The target is a MarR family transcriptional regulator from Solirubrobacterales. The binding site is mostly helical, with a short loop, and mixes small, aromatic and charged side chains.

Target sequence: MNAKVASAEQLTEALAAVWAHLNRRSSTDLFRVVDELGMSFTQVKMLFLLEDGREHSLSELAGHLSLSLPAASRAVDGLIQRAFVTRRESAEDRRSRLIALSDHGREVVERMVRARHQTLDMFVADITPGERDSLLAALLPIVERITRQ

The starting design is a 68-residue minibinder: GEAELRRLKRAEARRVLAAAKRRFRALEGVDDPHERTRRRRATFEAAHDAIEALGVYPPELSIQSFIH

In silico complex, binder last:
């Protein structure tokens, strides 16, 4: 039997093509958000860092984004002006500012997350039922392994 | 051979990507935010088209890599 042995290189290339396709589709939403809301890419990245719904210090956000504290502060000020984040003084360290998503900011992030998931749904809808079955059979044990608890 | 051709295509894709990322970053200097976004999208899309035409997909071909 001609058992087709796919090289690791072939699989990596196939995954890269699928990733590039999905990433291109999801970038449309990013460009739309930036344009519609008048935000910088730094501010969009900051909203995604706040996605966990927790408070973060200004220095944590600056560190994650490789920004100076003044640049991070300006980005946060812009998000506050748009009502996407809130800022409060830390009770434990009065010089620290704690930043979190507002309700409006949470809605924007949730919209972007839903659009990303919708990109996956569209990809699955565009492949054949046989392709879905084969992919699912291969992916399930892998997913179980990488998410094991 | 095929291996040499694929290597050359990957090298060309890396050059296209590097140039596109430089143009994307340079667009920060455009004052009109709508024009800046429009040009950045066009830059990303053109790079994506050129690299897809080569038939290779470097991992840096992603919007995250462009805004990093």
């Amino acid at each position: 039997m001609n058992a087709k042995v796919a090289s690791a290189e072939q699989l990596t290339e196939a995954l890269a093509a699928v990733w590039a396709h999905l990433n291109r589709r999801s970038s449309t939403d990013l460009f739309r958000v930036v344009d519609e809301l008048g935000m910088s890419f730094t501010q969009v990245k900051m909203l995604f860092l706040l996605e966990d719904g927790r408070e973060h210090s200004l220095s944590e956000l600056a560190g994650h984004l490789s920004l100076s504290l003044p640049a991070a502060s300006r980005a946060v000020d812009g998000l506050i002006q748009r009502a996407f984040v809130t800022r409060r003084e830390s009770a434990e360290d009065r010089r620290s500012r704690l930043i979190a998503l507002s309700d409006h900011g949470r809605e924007v992030v949730e919209r972007m997350v839903r659009a990303r998931h919708q990109t996956l749904d569209m990809f699955v809808a565009d492949i054949t039922p046989g392709e879905r079955d084969s992919l699912l059979a291969a992916l399930l044990p892998i997913v179980e392994r990488i998410t094991r608890q | 051979g095929e291996a040499e051709l694929r290597r050359l295509k990957r090298a060309e894709a890396r050059r296209v990507l590097a140039a596109a990322k430089r143009r994307f970053r340079a667009l920060e200097g455009v004052d009109d935010p709508h024009e800046r976004t429009r040009r950045r999208r066009a830059t990303f899309e053109a790079a994506h088209d050129a690299i897809e035409a080569l038939g290779v997909y470097p991992p840096e071909l992603s919007i995250q890599s462009f805004i990093h």

All structures and changes in binding described here come from a computer's assessment of predicted interfaces, not from measurements. Each trial makes substitutions in the binder and is compared with the reference, the best design so far.

Trial 1, L61→M, is predicted to weaken binding. The binder's loop leucine only grazes target A20 and N23, and methionine adds just a glancing touch on target W19. Meanwhile, binder Q64 loses its hydrogen bond to N23, so the cost may be indirect.

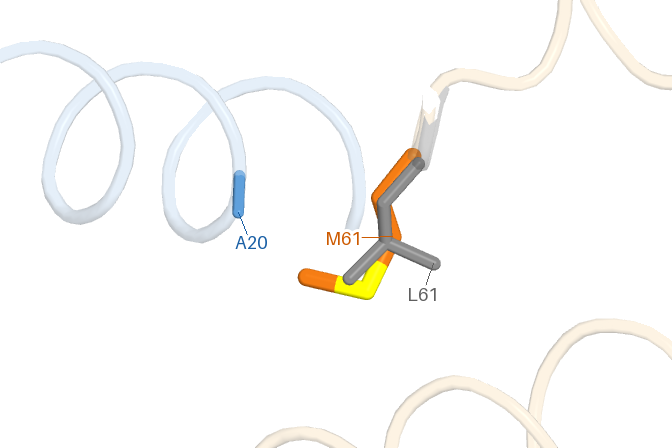
L61→M beside target A20, with the old side chain in gray, the new one in orange and the target in blue. Dashes in these pictures mark polar contacts in a single prediction; the text counts only contacts that most of the models share.

Trial 2, H34→Y, is expected to reduce affinity sharply. The histidine, in the binder's second helix, hydrogen-bonds to target D35, whereas the tyrosine variant has no reliable docked structure. The longer side chain may be unable to place its donor against that carboxylate.

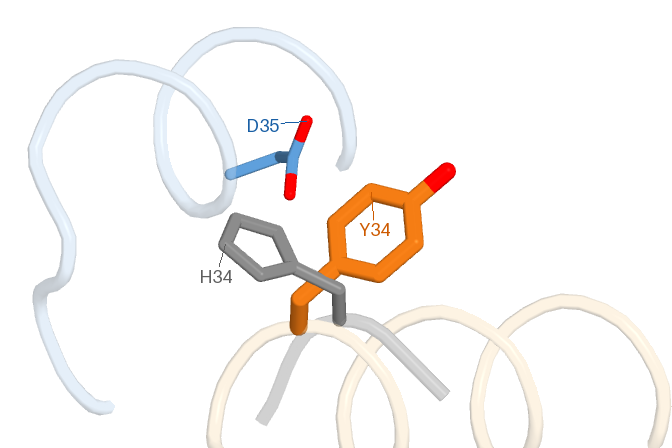
H34→Y beside target D35.

In trial 3, I63→Y comes out far behind in the prediction. This third-helix isoleucine rests against target S27, L30 and F31, while its backbone hydrogen-bonds to target N23. With tyrosine the binding mode becomes uncertain, perhaps because a large, polar-tipped ring crowds this mostly hydrophobic patch.

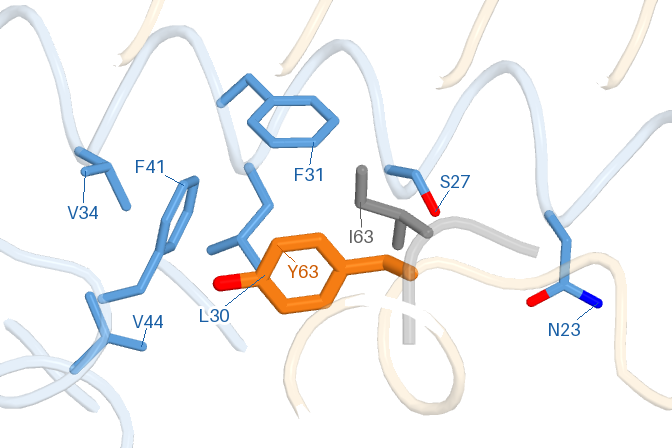
I63→Y among target N23, S27, L30, F31 and F41.

For trial 4, R10→E + H48→Q + I67→V, the predicted effect is strongly negative. In the reference, binder R10 forms a salt bridge with target E13, binder H48 lies against target A20 and R24, and binder I67 against target F41 and K45. A glutamate could repel E13 and the smaller side chains could leave gaps, but the variant cannot be placed with confidence and no single cause stands out.

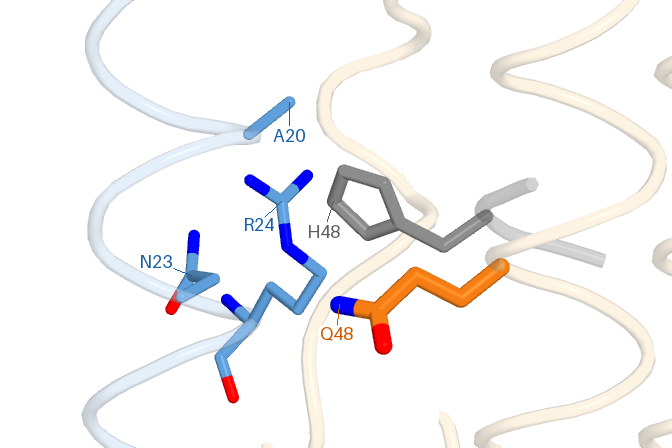
H48→Q near target A20, N23 and R24.

Trial 5, L61→I, is expected to give a weaker binder. Isoleucine merely brushes target A20. Binder E45 gains packing against target R24, but binder E52 loses its salt bridge to that arginine, and binder Q64 again loses its bond to target N23. Both replacements suggest that L61 helps position other residues.

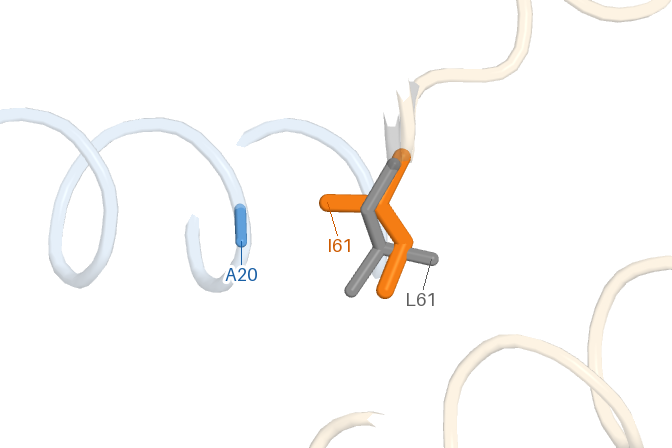
L61→I beside target A20.

Trial 6, R6→N + H34→Y + F44→Y, is predicted to weaken binding greatly, with no convincing complex. Asparagine lacks the charge that pairs binder R6 with target E13, and tyrosine adds a hydroxyl where binder F44 meets target S27 and F31. Since H34→Y already has a large predicted cost alone, this says little about the other two.

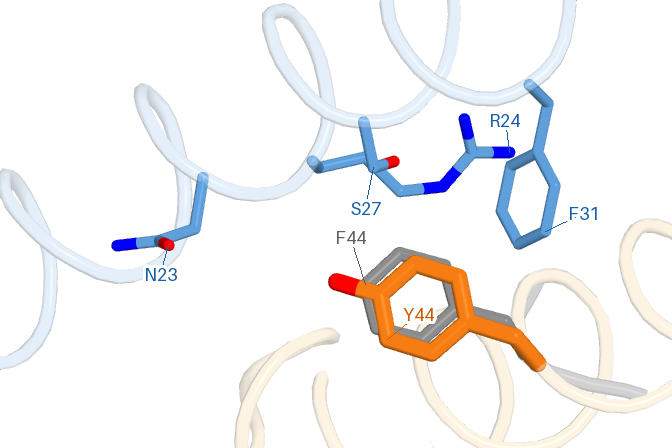
F44→Y near target R24, S27 and F31.

Trial 7, E45→Q + D49→S + Q64→F, falls well behind in the prediction. The second-helix acids trade their salt bridges with target R24 for hydrogen bonds, and the new Q45 also reaches target S27. Binder F64 gives up glutamine's bond to target N23 and leans on target F48, while binder T37 and I67 lose some contact. Neutralizing the partners of R24 is a plausible cause, though it is not tested separately.

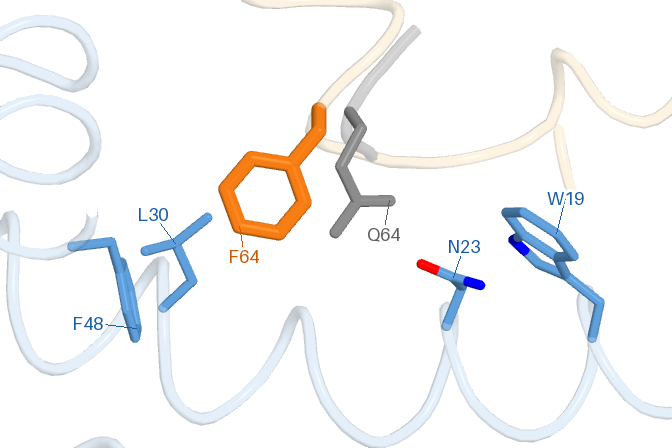
Q64→F near target W19, N23, L30 and F48.

Trial 8, T37→Y + I63→H + I67→K, is expected to give a much weaker binder, and its position on the target is unresolved. Binder T37 sits against target F31 and D35, where tyrosine may be too bulky. The other substitutions put polar groups in place of packed isoleucines, including a positive charge near target K45. Any of these could contribute.

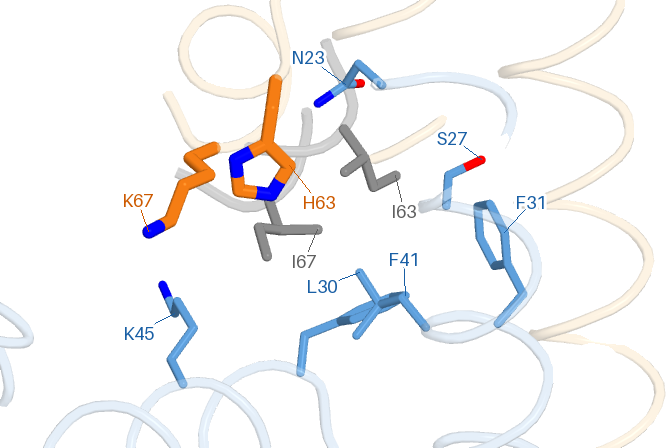
I63→H and I67→K, overlaid on the reference pose, near target L30, F31, F41 and K45.

In trial 9, R10→N + S62→A + Q64→F is expected to reduce affinity substantially. Binder A62 now settles against target N23, and binder F64 against target L30, K45 and F48. However, the R10 salt bridge to target E13 and the Q64 bond to N23 disappear, as do the bonds from binder H48 to the target A20 backbone and from the binder I63 backbone to N23. The added packing apparently does not repay these polar losses.

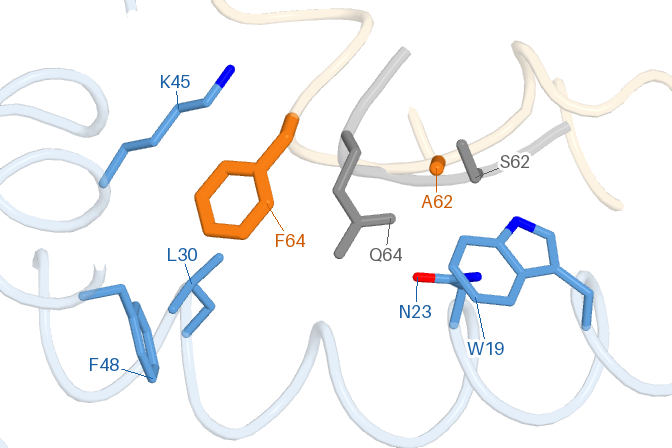
Q64→F and S62→A near target W19, N23, L30, K45 and F48.

The predicted effect of trial 10, R41→Y, is negative. Tyrosine keeps this second-helix position's contact with target F31 and adds target T28, while binder I63 reaches target F41. Yet binder H48 loses its hold on target A20, and the I63 backbone its bond to target N23. The ring may nudge the binder out of alignment.

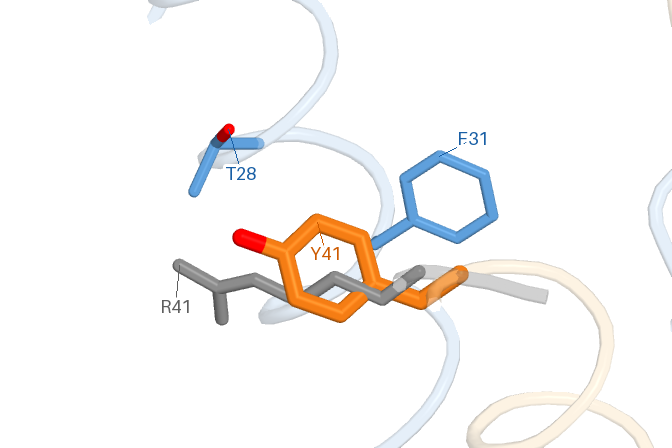
R41→Y beside target T28 and F31.

Trial 11, F24→R + L61→I + I67→V, is predicted to weaken binding considerably and yields no dependable arrangement. Binder F24, in the first helix, nestles against target F31 and F41, an aromatic surface that may tolerate a charge poorly. Valine also shortens the side chain facing F41, and L61→I is unfavorable alone in the prediction, so the causes remain entangled.

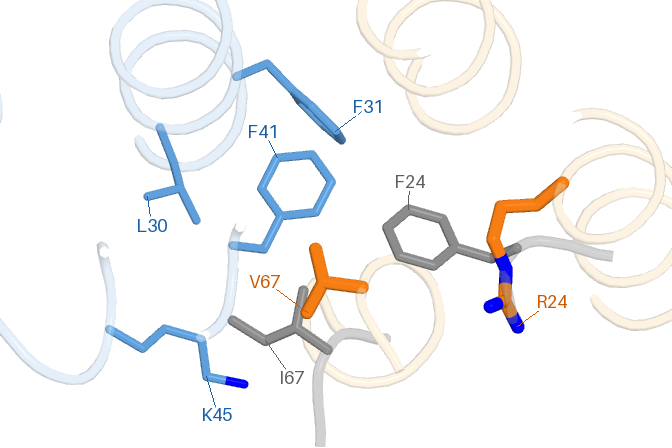
I67→V and F24→R near target L30, F31, F41 and K45.

Trial 12, G1→S + R41→Q + H48→F, is expected to enhance affinity. Binder residue 1 makes no lasting target contact either way, and glutamine preserves the packing on target F31. Phenylalanine gives up histidine's bond to the target A20 backbone but covers target H21 as well as A20 and R24, and binder E52 and Y57 gain hydrogen bonds to H21. A better fit around H21 is a likely explanation, although no substitution is isolated. All three enter the reference.

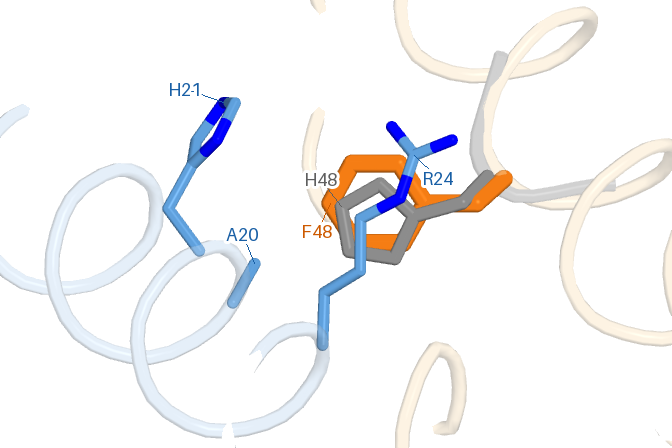
H48→F against target A20, H21 and R24.

Trial 13, F44→I + F48→L + H68→Y, comes out far behind in the prediction, without a trustworthy docking. Binder F44 lies against target R24 and F31, and binder F48 against target A20, H21 and R24, while the terminal H68 hardly reaches target K45. Smaller aliphatic groups may cover the arginine and its neighbors less well than flat rings do.

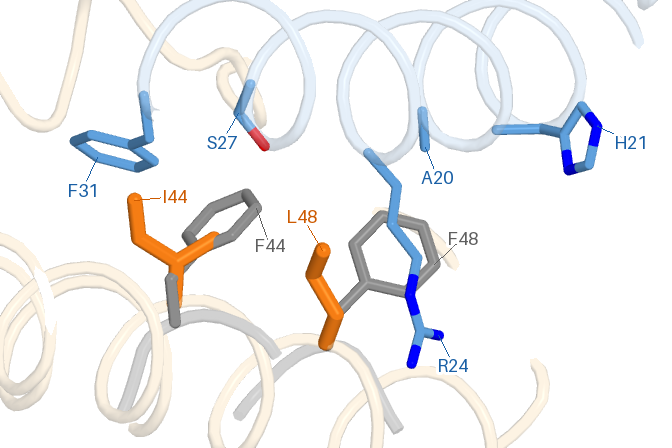
F48→L and F44→I near target A20, H21, R24, S27 and F31.

Trial 14, R40→Q, is predicted to strengthen binding. The second-helix arginine only skims target F31 and F41, whereas glutamine packs against F41. Binder E28 also comes to rest on F41 and hydrogen-bonds to the backbone of target F41 and T42. The shorter, neutral side chain may free E28 to approach the target. This variant becomes the reference.

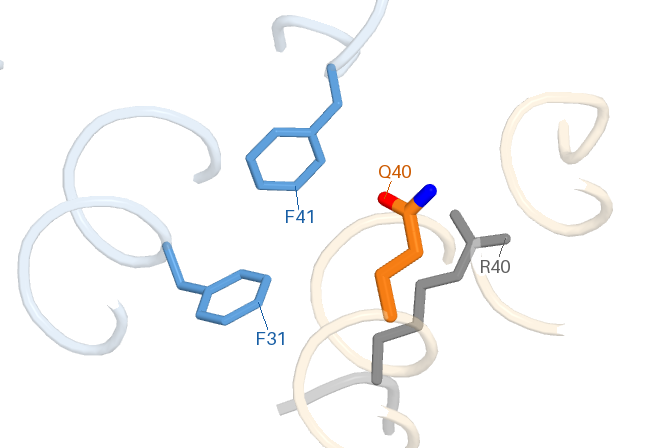
R40→Q beside target F31 and F41.

For trial 15, E28→G + H34→Q + I67→R, the predicted effect is heavily negative, and the bound geometry is in doubt. Glycine removes the binder carboxylate that engages target F41 and T42, glutamine alters the partner of target D35, and arginine brings positive charge toward target K45. Their separate effects are unknown.

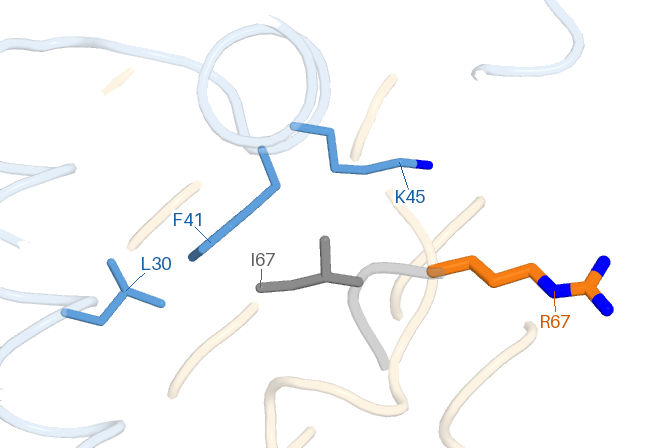
I67→R, overlaid on the reference pose, near target L30, F41 and K45.

Trial 16, F24→I + E28→R + Y57→V, is expected to give a far weaker binder, with no well-defined complex. It removes the binder's ring against target F31 and F41, and swaps the acceptor at position 28 for a donor. It also shrinks the loop residue spanning target A16, A17, A20 and H21. Each change could loosen the fit.

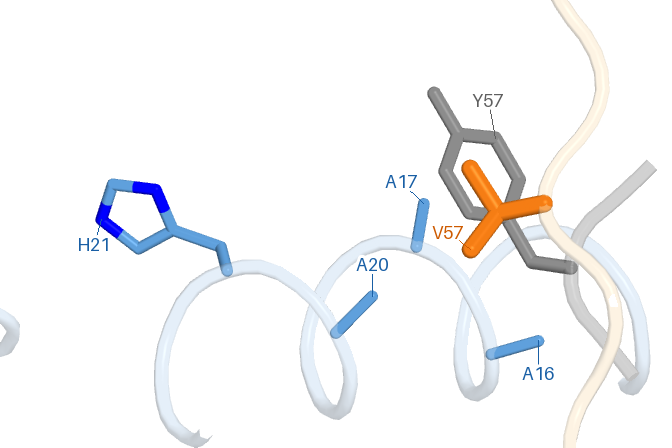
Y57→V near target A16, A17, A20 and H21.

The best design is that of trial 14, which carries G1→S + R40→Q + R41→Q + H48→F. It has a confidently modelled interface and is predicted to bind far more strongly than the start.

Final sequence: SEAELRRLKRAEARRVLAAAKRRFRALEGVDDPHERTRRQQATFEAAFDAIEALGVYPPELSIQSFIH

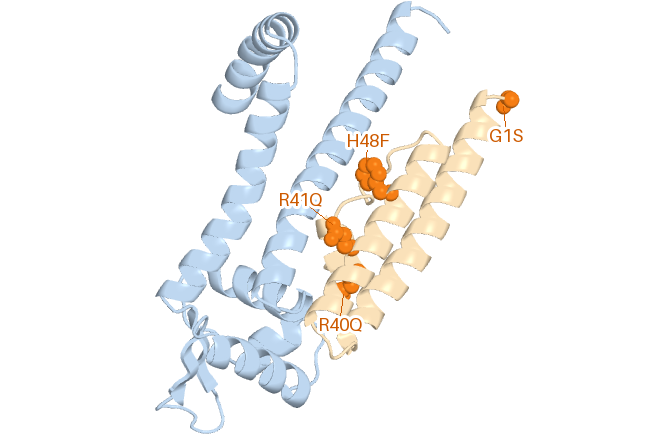
The final complex, with the target in pale blue, the binder in pale orange and the substituted side chains as orange spheres.

Against this target, the predictions favor hydrophobic coverage of F31 and F41, supplied by binder F24, F44, I63 and I67, with glutamines alongside at binder positions 40 and 41. They favor aromatic rings at binder positions 48 and 57, over target A20 and H21. The preferred polar partners are binder E45, D49 and E52 for target R24, binder H34 for target D35, binder E28 for the backbone of target F41 and T42, and binder R6 for target E13. Many of these preferences rest on combined substitutions and are therefore tentative.

The clearest changes to avoid are tyrosine at binder position 34, 41 or 63, and methionine or isoleucine in place of L61. More broadly, the predictions disfavor shrinking or charging the hydrophobic contact residues, and adding packing at the expense of several existing polar bonds.